Antibody variants against a HEAT domain containing protein

The target is a HEAT domain containing protein from Halothiobacillus.

Target sequence: MAATFFCPQCFTKVAESTEICPHCHTNIKQYLHHVPYVTRLIHALGHPESEARMSATIALAGLAAPEAVKPLLDLIAQWPSDVVQGTQAIDALMQINTKEARQGIDTISKTHPSAVIRHVAERALSRLLEG

Starting antibody Fv, numbered sequentially along each chain: VH: QVQLVQSGAEVKKPGASVKVSCKASGYTLSIYNLSWVRQAPGQGLEWMGVIAVGGTTSYAQKLQGRVTMTTDTSTSTAYMELRSLRSDDTAVYYCARLYGTYLDVWGQGTTVTVSS VL: DIQMTQSPSSLSASVGDRVTITCRASEDIDNYLSWYQQKPGKAPKLLIYAADNLQTGVPSRFSGSGSGTDFTLTISSLQPEDFATYYCQQSGTERTFGQGTKLEIK

The two are predicted to dock like this:
Amino acid sequence: MAATFFCPQCFTKVAESTEICPHCHTNIKQYLHHVPYVTRLIHALGHPESEARMSATIALAGLAAPEAVKPLLDLIAQWPSDVVQGTQAIDALMQINTKEARQGIDTISKTHPSAVIRHVAERALSRLLEG
Amino acid sequence: QVQLVQSGAEVKKPGASVKVSCKASGYTLSIYNLSWVRQAPGQGLEWMGVIAVGGTTSYAQKLQGRVTMTTDTSTSTAYMELRSLRSDDTAVYYCARLYGTYLDVWGQGTTVTVSS
Amino acid sequence: DIQMTQSPSSLSASVGDRVTITCRASEDIDNYLSWYQQKPGKAPKLLIYAADNLQTGVPSRFSGSGSGTDFTLTISSLQPEDFATYYCQQSGTERTFGQGTKLEIK
């Protein structure tokens, strides 16, 4: 089937040829030119489609972007039942491996409502402290 | 904390122009769209337009030709200029950040009075 | 050029009441609707986005529903601080506010 296109600012569906988003008035080419890639990835952590959030999470991990730590922690808190997404976000935090990331993983291991996520965070923290 | 702080009240005569400023703090102005909304005394909210990232503007048709919206990224300040003022332009003018498709943070408003 | 009609234009209610305000679009706007609260002399405040999503910091007694052309804002148990004017805004095409609904103390 044809690919679905989204406005990078408001995430509404748009035609591939759309220059100006009808919903948020974003000039799509200018937005992509003026907004840094890391900032666009962090913004995409709020995307309505889980696959887009997952792609952004993986990309932020690869960039080891410290400014993504708090947004990734927020993602885990906002979607407490999405275990796959939460696991991937903890993996991203491990790859970033800042003090804030380690502290956030520790807090998740103790307080997150999902037992699976608490277990994933506990294992992640153990691995980080050994390295 | 995200904040928009607007310039002070203005009194103008018909035919003049007014330029209202809106200073952003707590976020990067140049990476979000900004909208302007006005409200005449005792009336509802009226959308005026938006300036998008990169400088593209979209204005309400009623105001096309009389309004100019700009930003100065070096001072983190947006501007709205309304020309050829009429008495029915008397209103409180708001700037508001457009996040997604909704206005999540608003300035405190600037009262513009147009009278002879 | 989508017109938004709010009902009622004004409403009197008592603390504790359940209040319902409606907004009707002249064309299908999917879920591209937001609700704002404005108190006298103050800037509007975002309450609900995308028809039914509660903005951070807004009390859970507020809720939104609807899609297409008919939308509803509900306050489940009215509090003294909820007496204000409420506006809907569509963003399906361009941007248009409803005319407002003034909620007054009975």
């Amino acid at each position: 089937m044809a690919a679905t296109f989204f406005c990078p600012q408001c995430f509404t569906k748009v035609a591939e040829s759309t220059e100006i988003c009808p919903h948020c008035h974003t000039n799509i080419k200018q937005y992509l030119h003026h907004v840094p890639y890391v900032t666009r990835l962090i913004h995409a952590l709020g995307h309505p489609e889980s696959e887009a959030r997952m792609s952004a999470t993986i990309a932020l991990a690869g960039l080891a972007a410290p400014e993504a730590v708090k947004p990734l922690l927020d993602l885990i808190a906002q979607w407490p039942s999405d275990v796959v997404q939460g696991t991937q976000a903890i993996d991203a935090l491990m790859q970033i491996n800042t003090k804030e990331a380690r502290q956030g993983i520790d807090t998740i291991s103790k307080t997150h409502p999902s037992a699976v996520i608490r277990h994933v965070a506990e294992r992640a923290l153990s691995r980080l402290l050994e390295g | 904390q995200v904040q928009l702080v607007q310039s002070g009240a203005e009194v103008k005569k018909p035919g003049a122009s007014v330029k209202v400023s809106c200073k952003a703090s707590g976020y990067t102005l140049s990476i979000y769209n900004l909208s302007w909304v006005r409200q005449a005394p005792g009336q509802g909210l009226e959308w005026m337009g938006v300036i998008a990232v990169g400088g593209t503007t979209s204005y309400a048709q009623k105001l096309q030709g009389r309004v100019t919206m700009t930003t100065d990224t070096s001072t983190s300040t947006a501007y709205m200029e309304l020309r050829s003022l009429r008495s029915d332009d008397t209103a409180v003018y708001y700037c508001a950040r457009l996040y997604g498709t909704y206005l999540d943070v608003w300035g405190q408003g600037t009262t513009v009075t147009v009278s002879s | 050029d989508i017109q938004m009609t709010q009902s009622p234009s004004s409403l009197s209610a008592s603390v504790g009441d359940r209040v319902t305000i409606t907004c009707r679009a002249s064309e299908d706007i999917d879920n591209y609707l937001s609700w704002y609260q404005q108190k006298p002399g103050k800037a509007p405040k975002l309450l609900i986005y995308a028809a039914d999503n509660l903005q951070t910091g807004v009390p859970s007694r507020f809720s939104g529903s609807g899609s297409g052309t008919d939308f509803t804002l509900t306050i489940s148990s009215l509090q003294p601080e909820d007496f204000a004017t409420y506006y809907c805004q569509q963003s399906g095409t361009e941007r248009t506010f409803g005319q407002g609904t003034k909620l007054e103390i009975k």

All structures here are computer models, and the effects on binding are predicted from them rather than measured.

Q: What happens with heavy-chain S58H and L98W?

A: The pair is predicted to be severely damaging. In the starting design, Leu98 in CDR-H3 rests against target Cys24, while Ser58 in CDR-H2 only grazes target His25. Tryptophan may be too bulky for this target loop, but the variant cannot be placed reliably, and either replacement could be responsible. The starting design remains the running best.

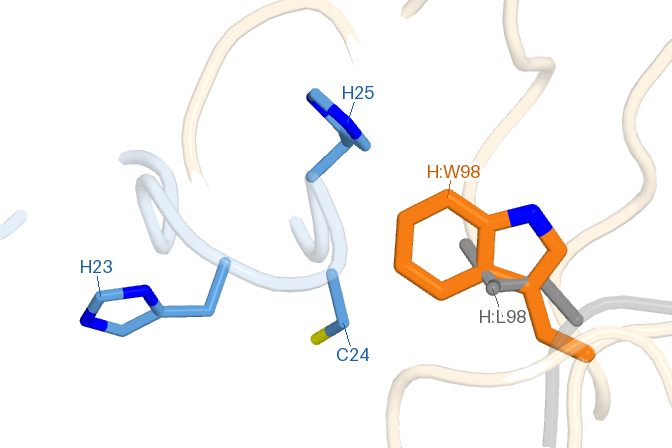
Heavy-chain L98W is overlaid on the earlier pose near target His23, Cys24 and His25, with the old side chain gray, the new one orange and target residues blue. Here and below, any dashes link polar atoms that lie close in one sampled model; only those that persist from model to model count as bonds in the text.

Q: How do light-chain E94R and R95Y fare?

A: They bring a large predicted loss and are dropped. Arg95 in CDR-L3 hydrogen-bonds to the backbone of target His23 and lies against target His25; neighboring Glu94 just brushes target Pro22 and His25. The new contacts are uncertain, though tyrosine may be unable to reach the backbone as the long, flexible arginine does.

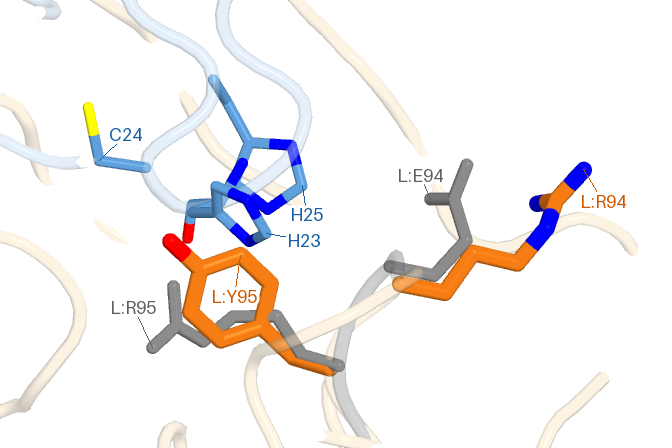
Light-chain R95Y and E94R are overlaid on the earlier pose beside target His23, Cys24 and His25.

Q: What about heavy-chain A52V with light-chain R95H?

A: The calculation strongly disfavors this variant, so the running best stands. Ala52 in CDR-H2 lightly touches target His25, Thr26 and Asn27, where a branched valine might crowd the interface. Histidine may also be too short to preserve the bond from light-chain Arg95 to target His23. No dependable structure emerges to test either idea.

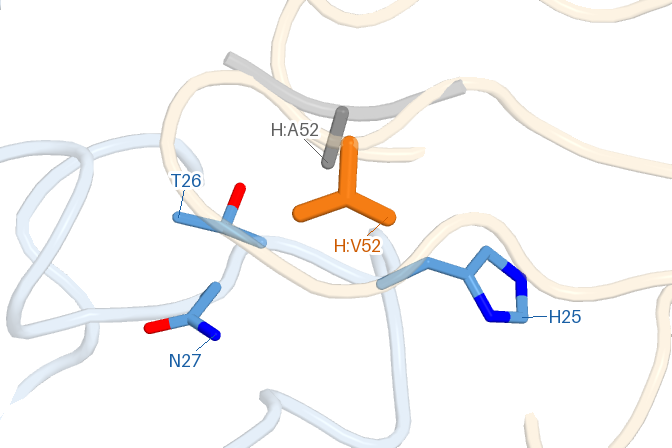
Heavy-chain A52V is superimposed on the earlier pose near target His25, Thr26 and Asn27.

Q: What do light-chain T93F and E94S do?

A: They are expected to reduce affinity sharply and are not kept. Both original CDR-L3 residues skim target Pro22, and Glu94 also skims target His25. Such marginal contacts do not explain the loss, and the variant's binding geometry is unresolved.

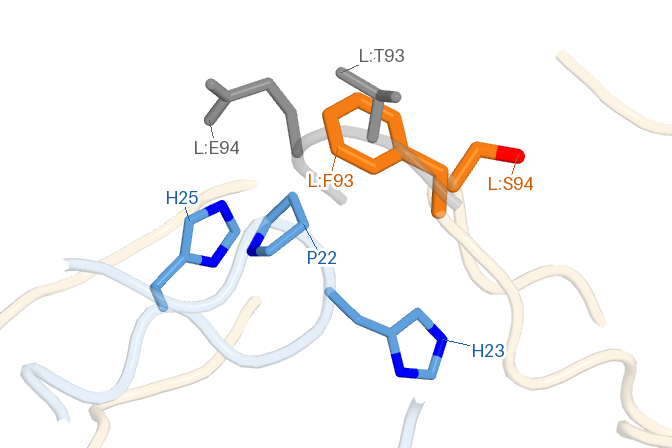
Light-chain T93F and E94S appear with target Pro22, His23 and His25.

Q: How does heavy-chain T101W with light-chain Y32S compare with the running best?

A: It is expected to hurt badly and is set aside. Thr101 in CDR-H3 sits against target Cys10 and His23, while Tyr32 in CDR-L1 meets target Thr12 and His23. One neighbor of that histidine thus grows much larger while another loses its ring. Crowding and lost packing are both plausible, but the modelled complex is too uncertain to tell.

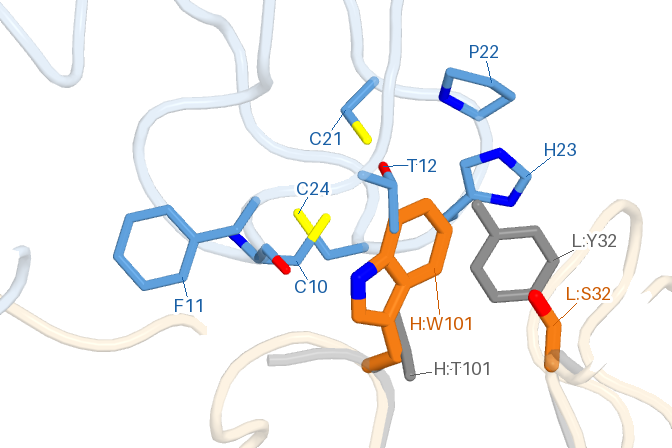
Heavy-chain T101W and light-chain Y32S are overlaid on the earlier pose among target residues including Cys10, Thr12 and His23.

Q: What follows from heavy-chain Y32K and light-chain E94M?

A: The result is a large predicted loss, and neither is retained. Tyr32 in CDR-H1 makes only glancing contact with target Gln9, as light-chain Glu94 does with target Pro22 and His25. With no trustworthy placement for the variant, the contacts leave the cause open.

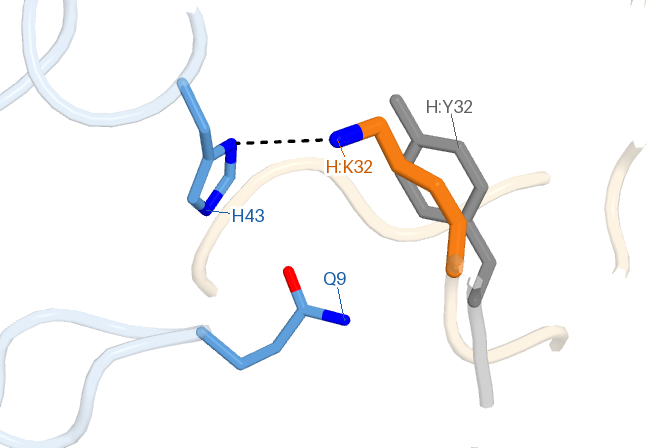
Heavy-chain Y32K is shown with target Gln9 and His43.

Q: And heavy-chain T56V with L98I?

A: These are predicted to be highly damaging, leaving the running best unchanged. Thr56 in CDR-H2 hydrogen-bonds to target Asn27 and Gln30 and also packs against that asparagine. Valine is similar in size but lacks a hydroxyl. Isoleucine branches closer to the backbone than leucine and may fit target Cys24 less well. Either could matter, although the new arrangement is unclear.

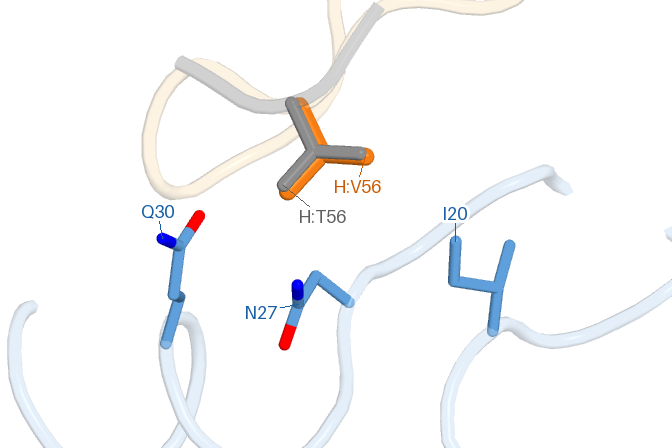
Heavy-chain T56V is superimposed on the earlier pose with target Ile20, Asn27 and Gln30.

Q: What happens with light-chain Y32F and G92Y?

A: The pair is predicted to be advantageous and becomes the running best. Phe32 in CDR-L1 keeps the packing against target Thr12 and His23, suggesting that the tyrosine hydroxyl is dispensable. Tyr92 in CDR-L3 retains glycine's backbone hydrogen bond to target His23 and adds packing against it, while light-chain Ser91 loses its own backbone bond to that histidine. The extra aromatic surface may outweigh the lost bond, but neither replacement is tested alone.

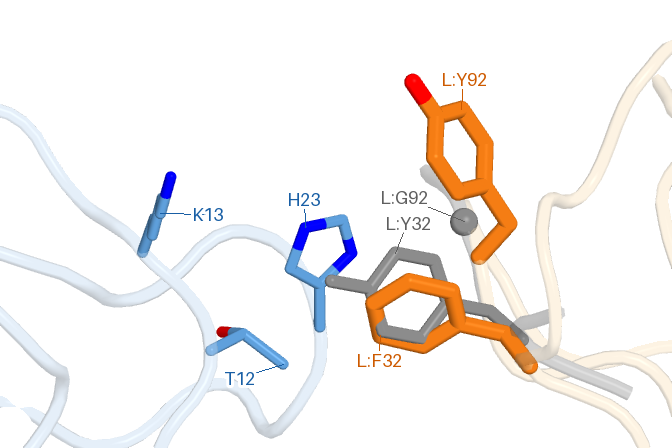
Light-chain Y32F and G92Y appear with target Thr12, Lys13 and His23.

Q: How do heavy-chain G55P and light-chain S91N fare?

A: They are strongly disfavored by the calculation and are discarded. Gly55 in CDR-H2 scarcely reaches target Gln30, and Ser91 in CDR-L3 now only brushes target His23. These contacts offer little explanation, and the variant has no convincing fit. Proline might distort a loop that relies on glycine's flexibility.

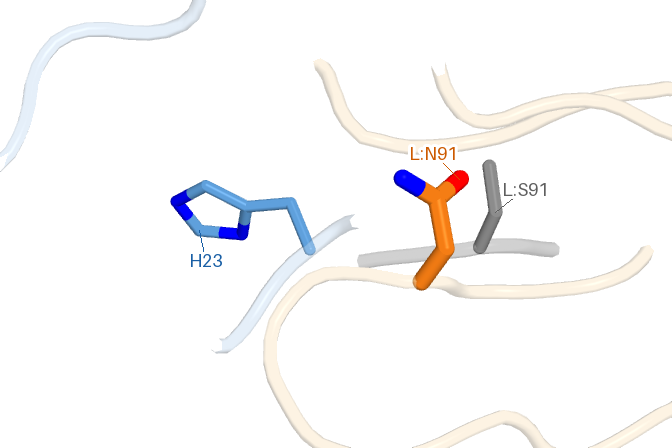
Light-chain S91N is shown beside target His23.

Q: What about heavy-chain V53Y with light-chain Y92Q?

A: A steep drop in affinity is expected, so the running best holds. Valine at heavy-chain 53, in CDR-H2, nestles against the target's helical Tyr31 and His34, where tyrosine may be too large. Glutamine also removes the light-chain ring beside target His23. Since glycine serves at that position in the starting design, the missing ring seems an incomplete explanation, and the new contacts cannot be established.

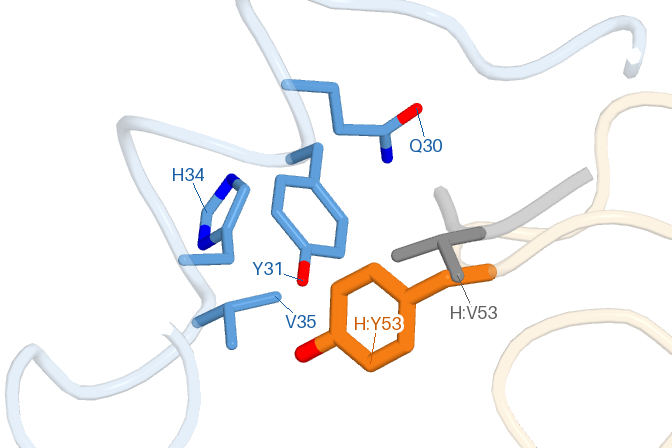
Heavy-chain V53Y appears with target Gln30, Tyr31, His34 and Val35.

Q: What do heavy-chain I31M and S58P do?

A: They produce a large predicted loss and are not carried forward. Ile31 in CDR-H1 leans on target Val35, and in the running best heavy-chain Ser58 both packs against and hydrogen-bonds to target His25. Proline removes the hydroxyl and constrains the backbone, which could disrupt that contact. The variant's position on the target is uncertain, as is methionine's share of the loss.

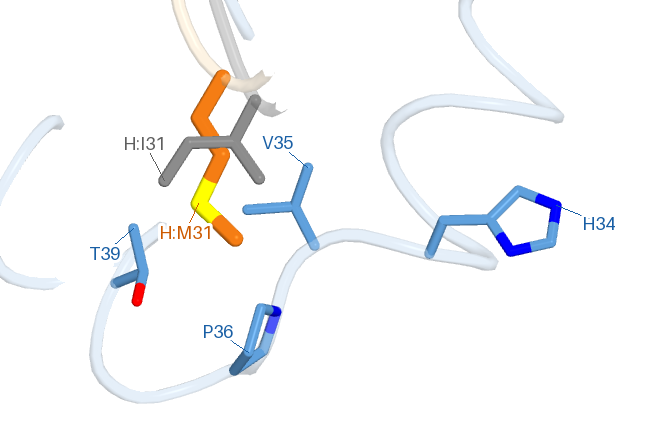
Heavy-chain I31M is shown with target His34, Val35, Pro36 and Thr39.

Q: What follows from heavy-chain V53Q and light-chain F32L?

A: This variant is expected to hurt greatly and is dropped. A longer, polar side chain replaces the compact valine against target Tyr31 and His34, and leucine replaces the flat ring against target Thr12 and His23. Both could loosen the packing, though no reliable model shows how.

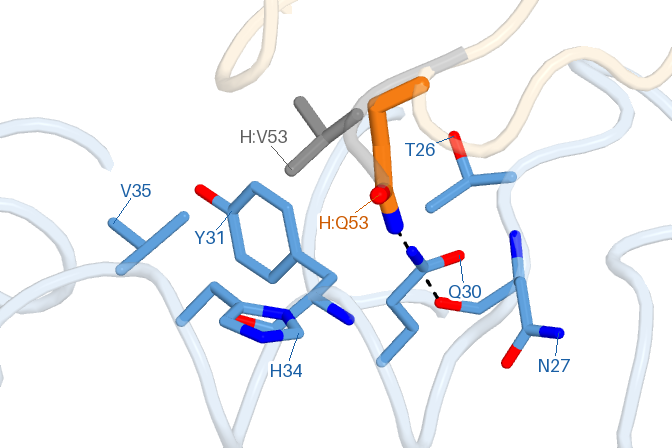
Heavy-chain V53Q appears among target residues including Gln30, Tyr31 and His34.

Q: And heavy-chain L98Y with Y99D?

A: The calculation heavily disfavors them, and the running best stays. In CDR-H3, Leu98 contacts target Cys24, while Tyr99 lies against target His43 and hydrogen-bonds to it. Aspartate lacks tyrosine's reach and aromatic surface. The new geometry is undetermined, but tryptophan, isoleucine and tyrosine at heavy-chain 98 all accompany losses, hinting that leucine's particular shape matters.

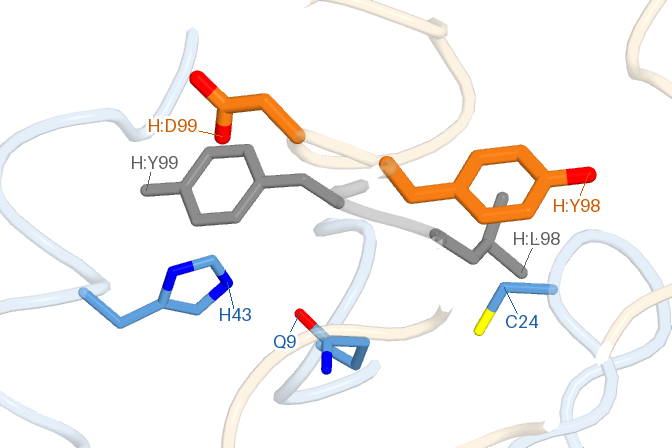
Heavy-chain Y99D and L98Y are shown with target Gln9, Cys24 and His43.

Q: How do heavy-chain I31F and G100R fare?

A: They are expected to enhance affinity, and the variant becomes the running best. Phe31 in CDR-H1 keeps isoleucine's contact with target Val35 and extends to target Pro36, a nonpolar pair suited to a broad ring. Arg100 in CDR-H3 preserves glycine's backbone hydrogen bond to target Gln9, adds packing against target Cys10 and Phe11, and hydrogen-bonds to the backbone of target Gly46. Its long stem and polar tip plausibly suit this double role, although the gain cannot be assigned to either replacement alone.

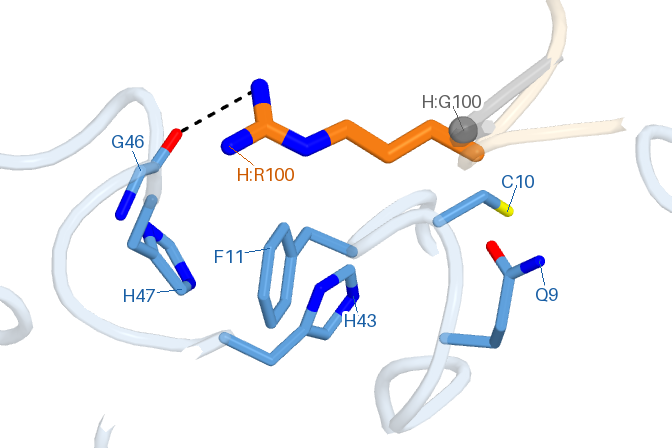
Heavy-chain G100R appears among target residues including Gln9, Cys10, Phe11 and Gly46.

Q: Which design is best overall?

A: The design combining heavy-chain I31F and G100R with light-chain Y32F and G92Y shows a large predicted gain over the start. Its interface is modelled with moderate confidence.

Final sequence: VH: QVQLVQSGAEVKKPGASVKVSCKASGYTLSFYNLSWVRQAPGQGLEWMGVIAVGGTTSYAQKLQGRVTMTTDTSTSTAYMELRSLRSDDTAVYYCARLYRTYLDVWGQGTTVTVSS VL: DIQMTQSPSSLSASVGDRVTITCRASEDIDNFLSWYQQKPGKAPKLLIYAADNLQTGVPSRFSGSGSGTDFTLTISSLQPEDFATYYCQQSYTERTFGQGTKLEIK

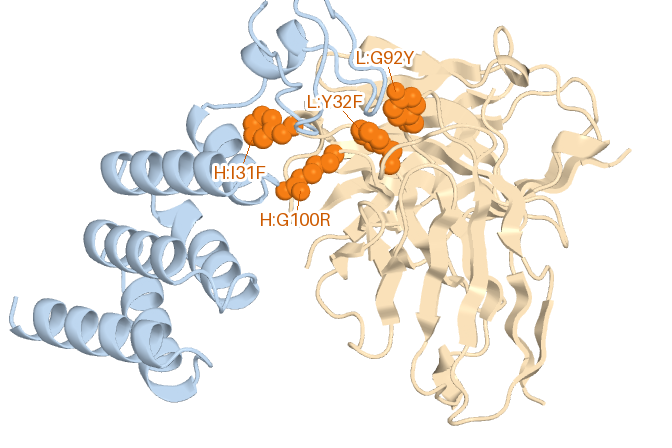
The whole final complex shows the target in pale blue and the binder in pale orange, with side chains that differ from the start as orange spheres.

Q: What does this target want from a binder?

A: The predictions favor close packing and hydrogen bonding around the target loop from His23 to Asn27. Target His23 is met by aromatic light-chain Phe32 and Tyr92, hydrogen-bonding light-chain Arg95 and small heavy-chain Thr101. On the heavy chain, nonpolar Leu98 covers target Cys24; Trp47, Val50 and small Ser58 adjoin target His25; and polar Asn33 and Thr56 supply hydrogen bonds along the loop.

Beyond that loop, the favored heavy-chain residues are compact Val53 against target Tyr31 and His34, aromatic Phe31 against target Val35 and Pro36, Tyr99 with its ring and hydroxyl at target His43, and long Arg100 reaching target Cys10, Phe11 and Gly46.

Both predicted gains include replacing a contacting glycine with a residue that adds packing while keeping the backbone hydrogen bond. The calculations argue against removing interface rings or hydrogen-bonding groups, reshaping heavy-chain Val53 or Leu98, and putting proline in CDR-H2. Every variant altering light-chain Glu94 is also disfavored, despite its slight contacts. Because all replacements come in pairs, these preferences for individual positions remain inferences.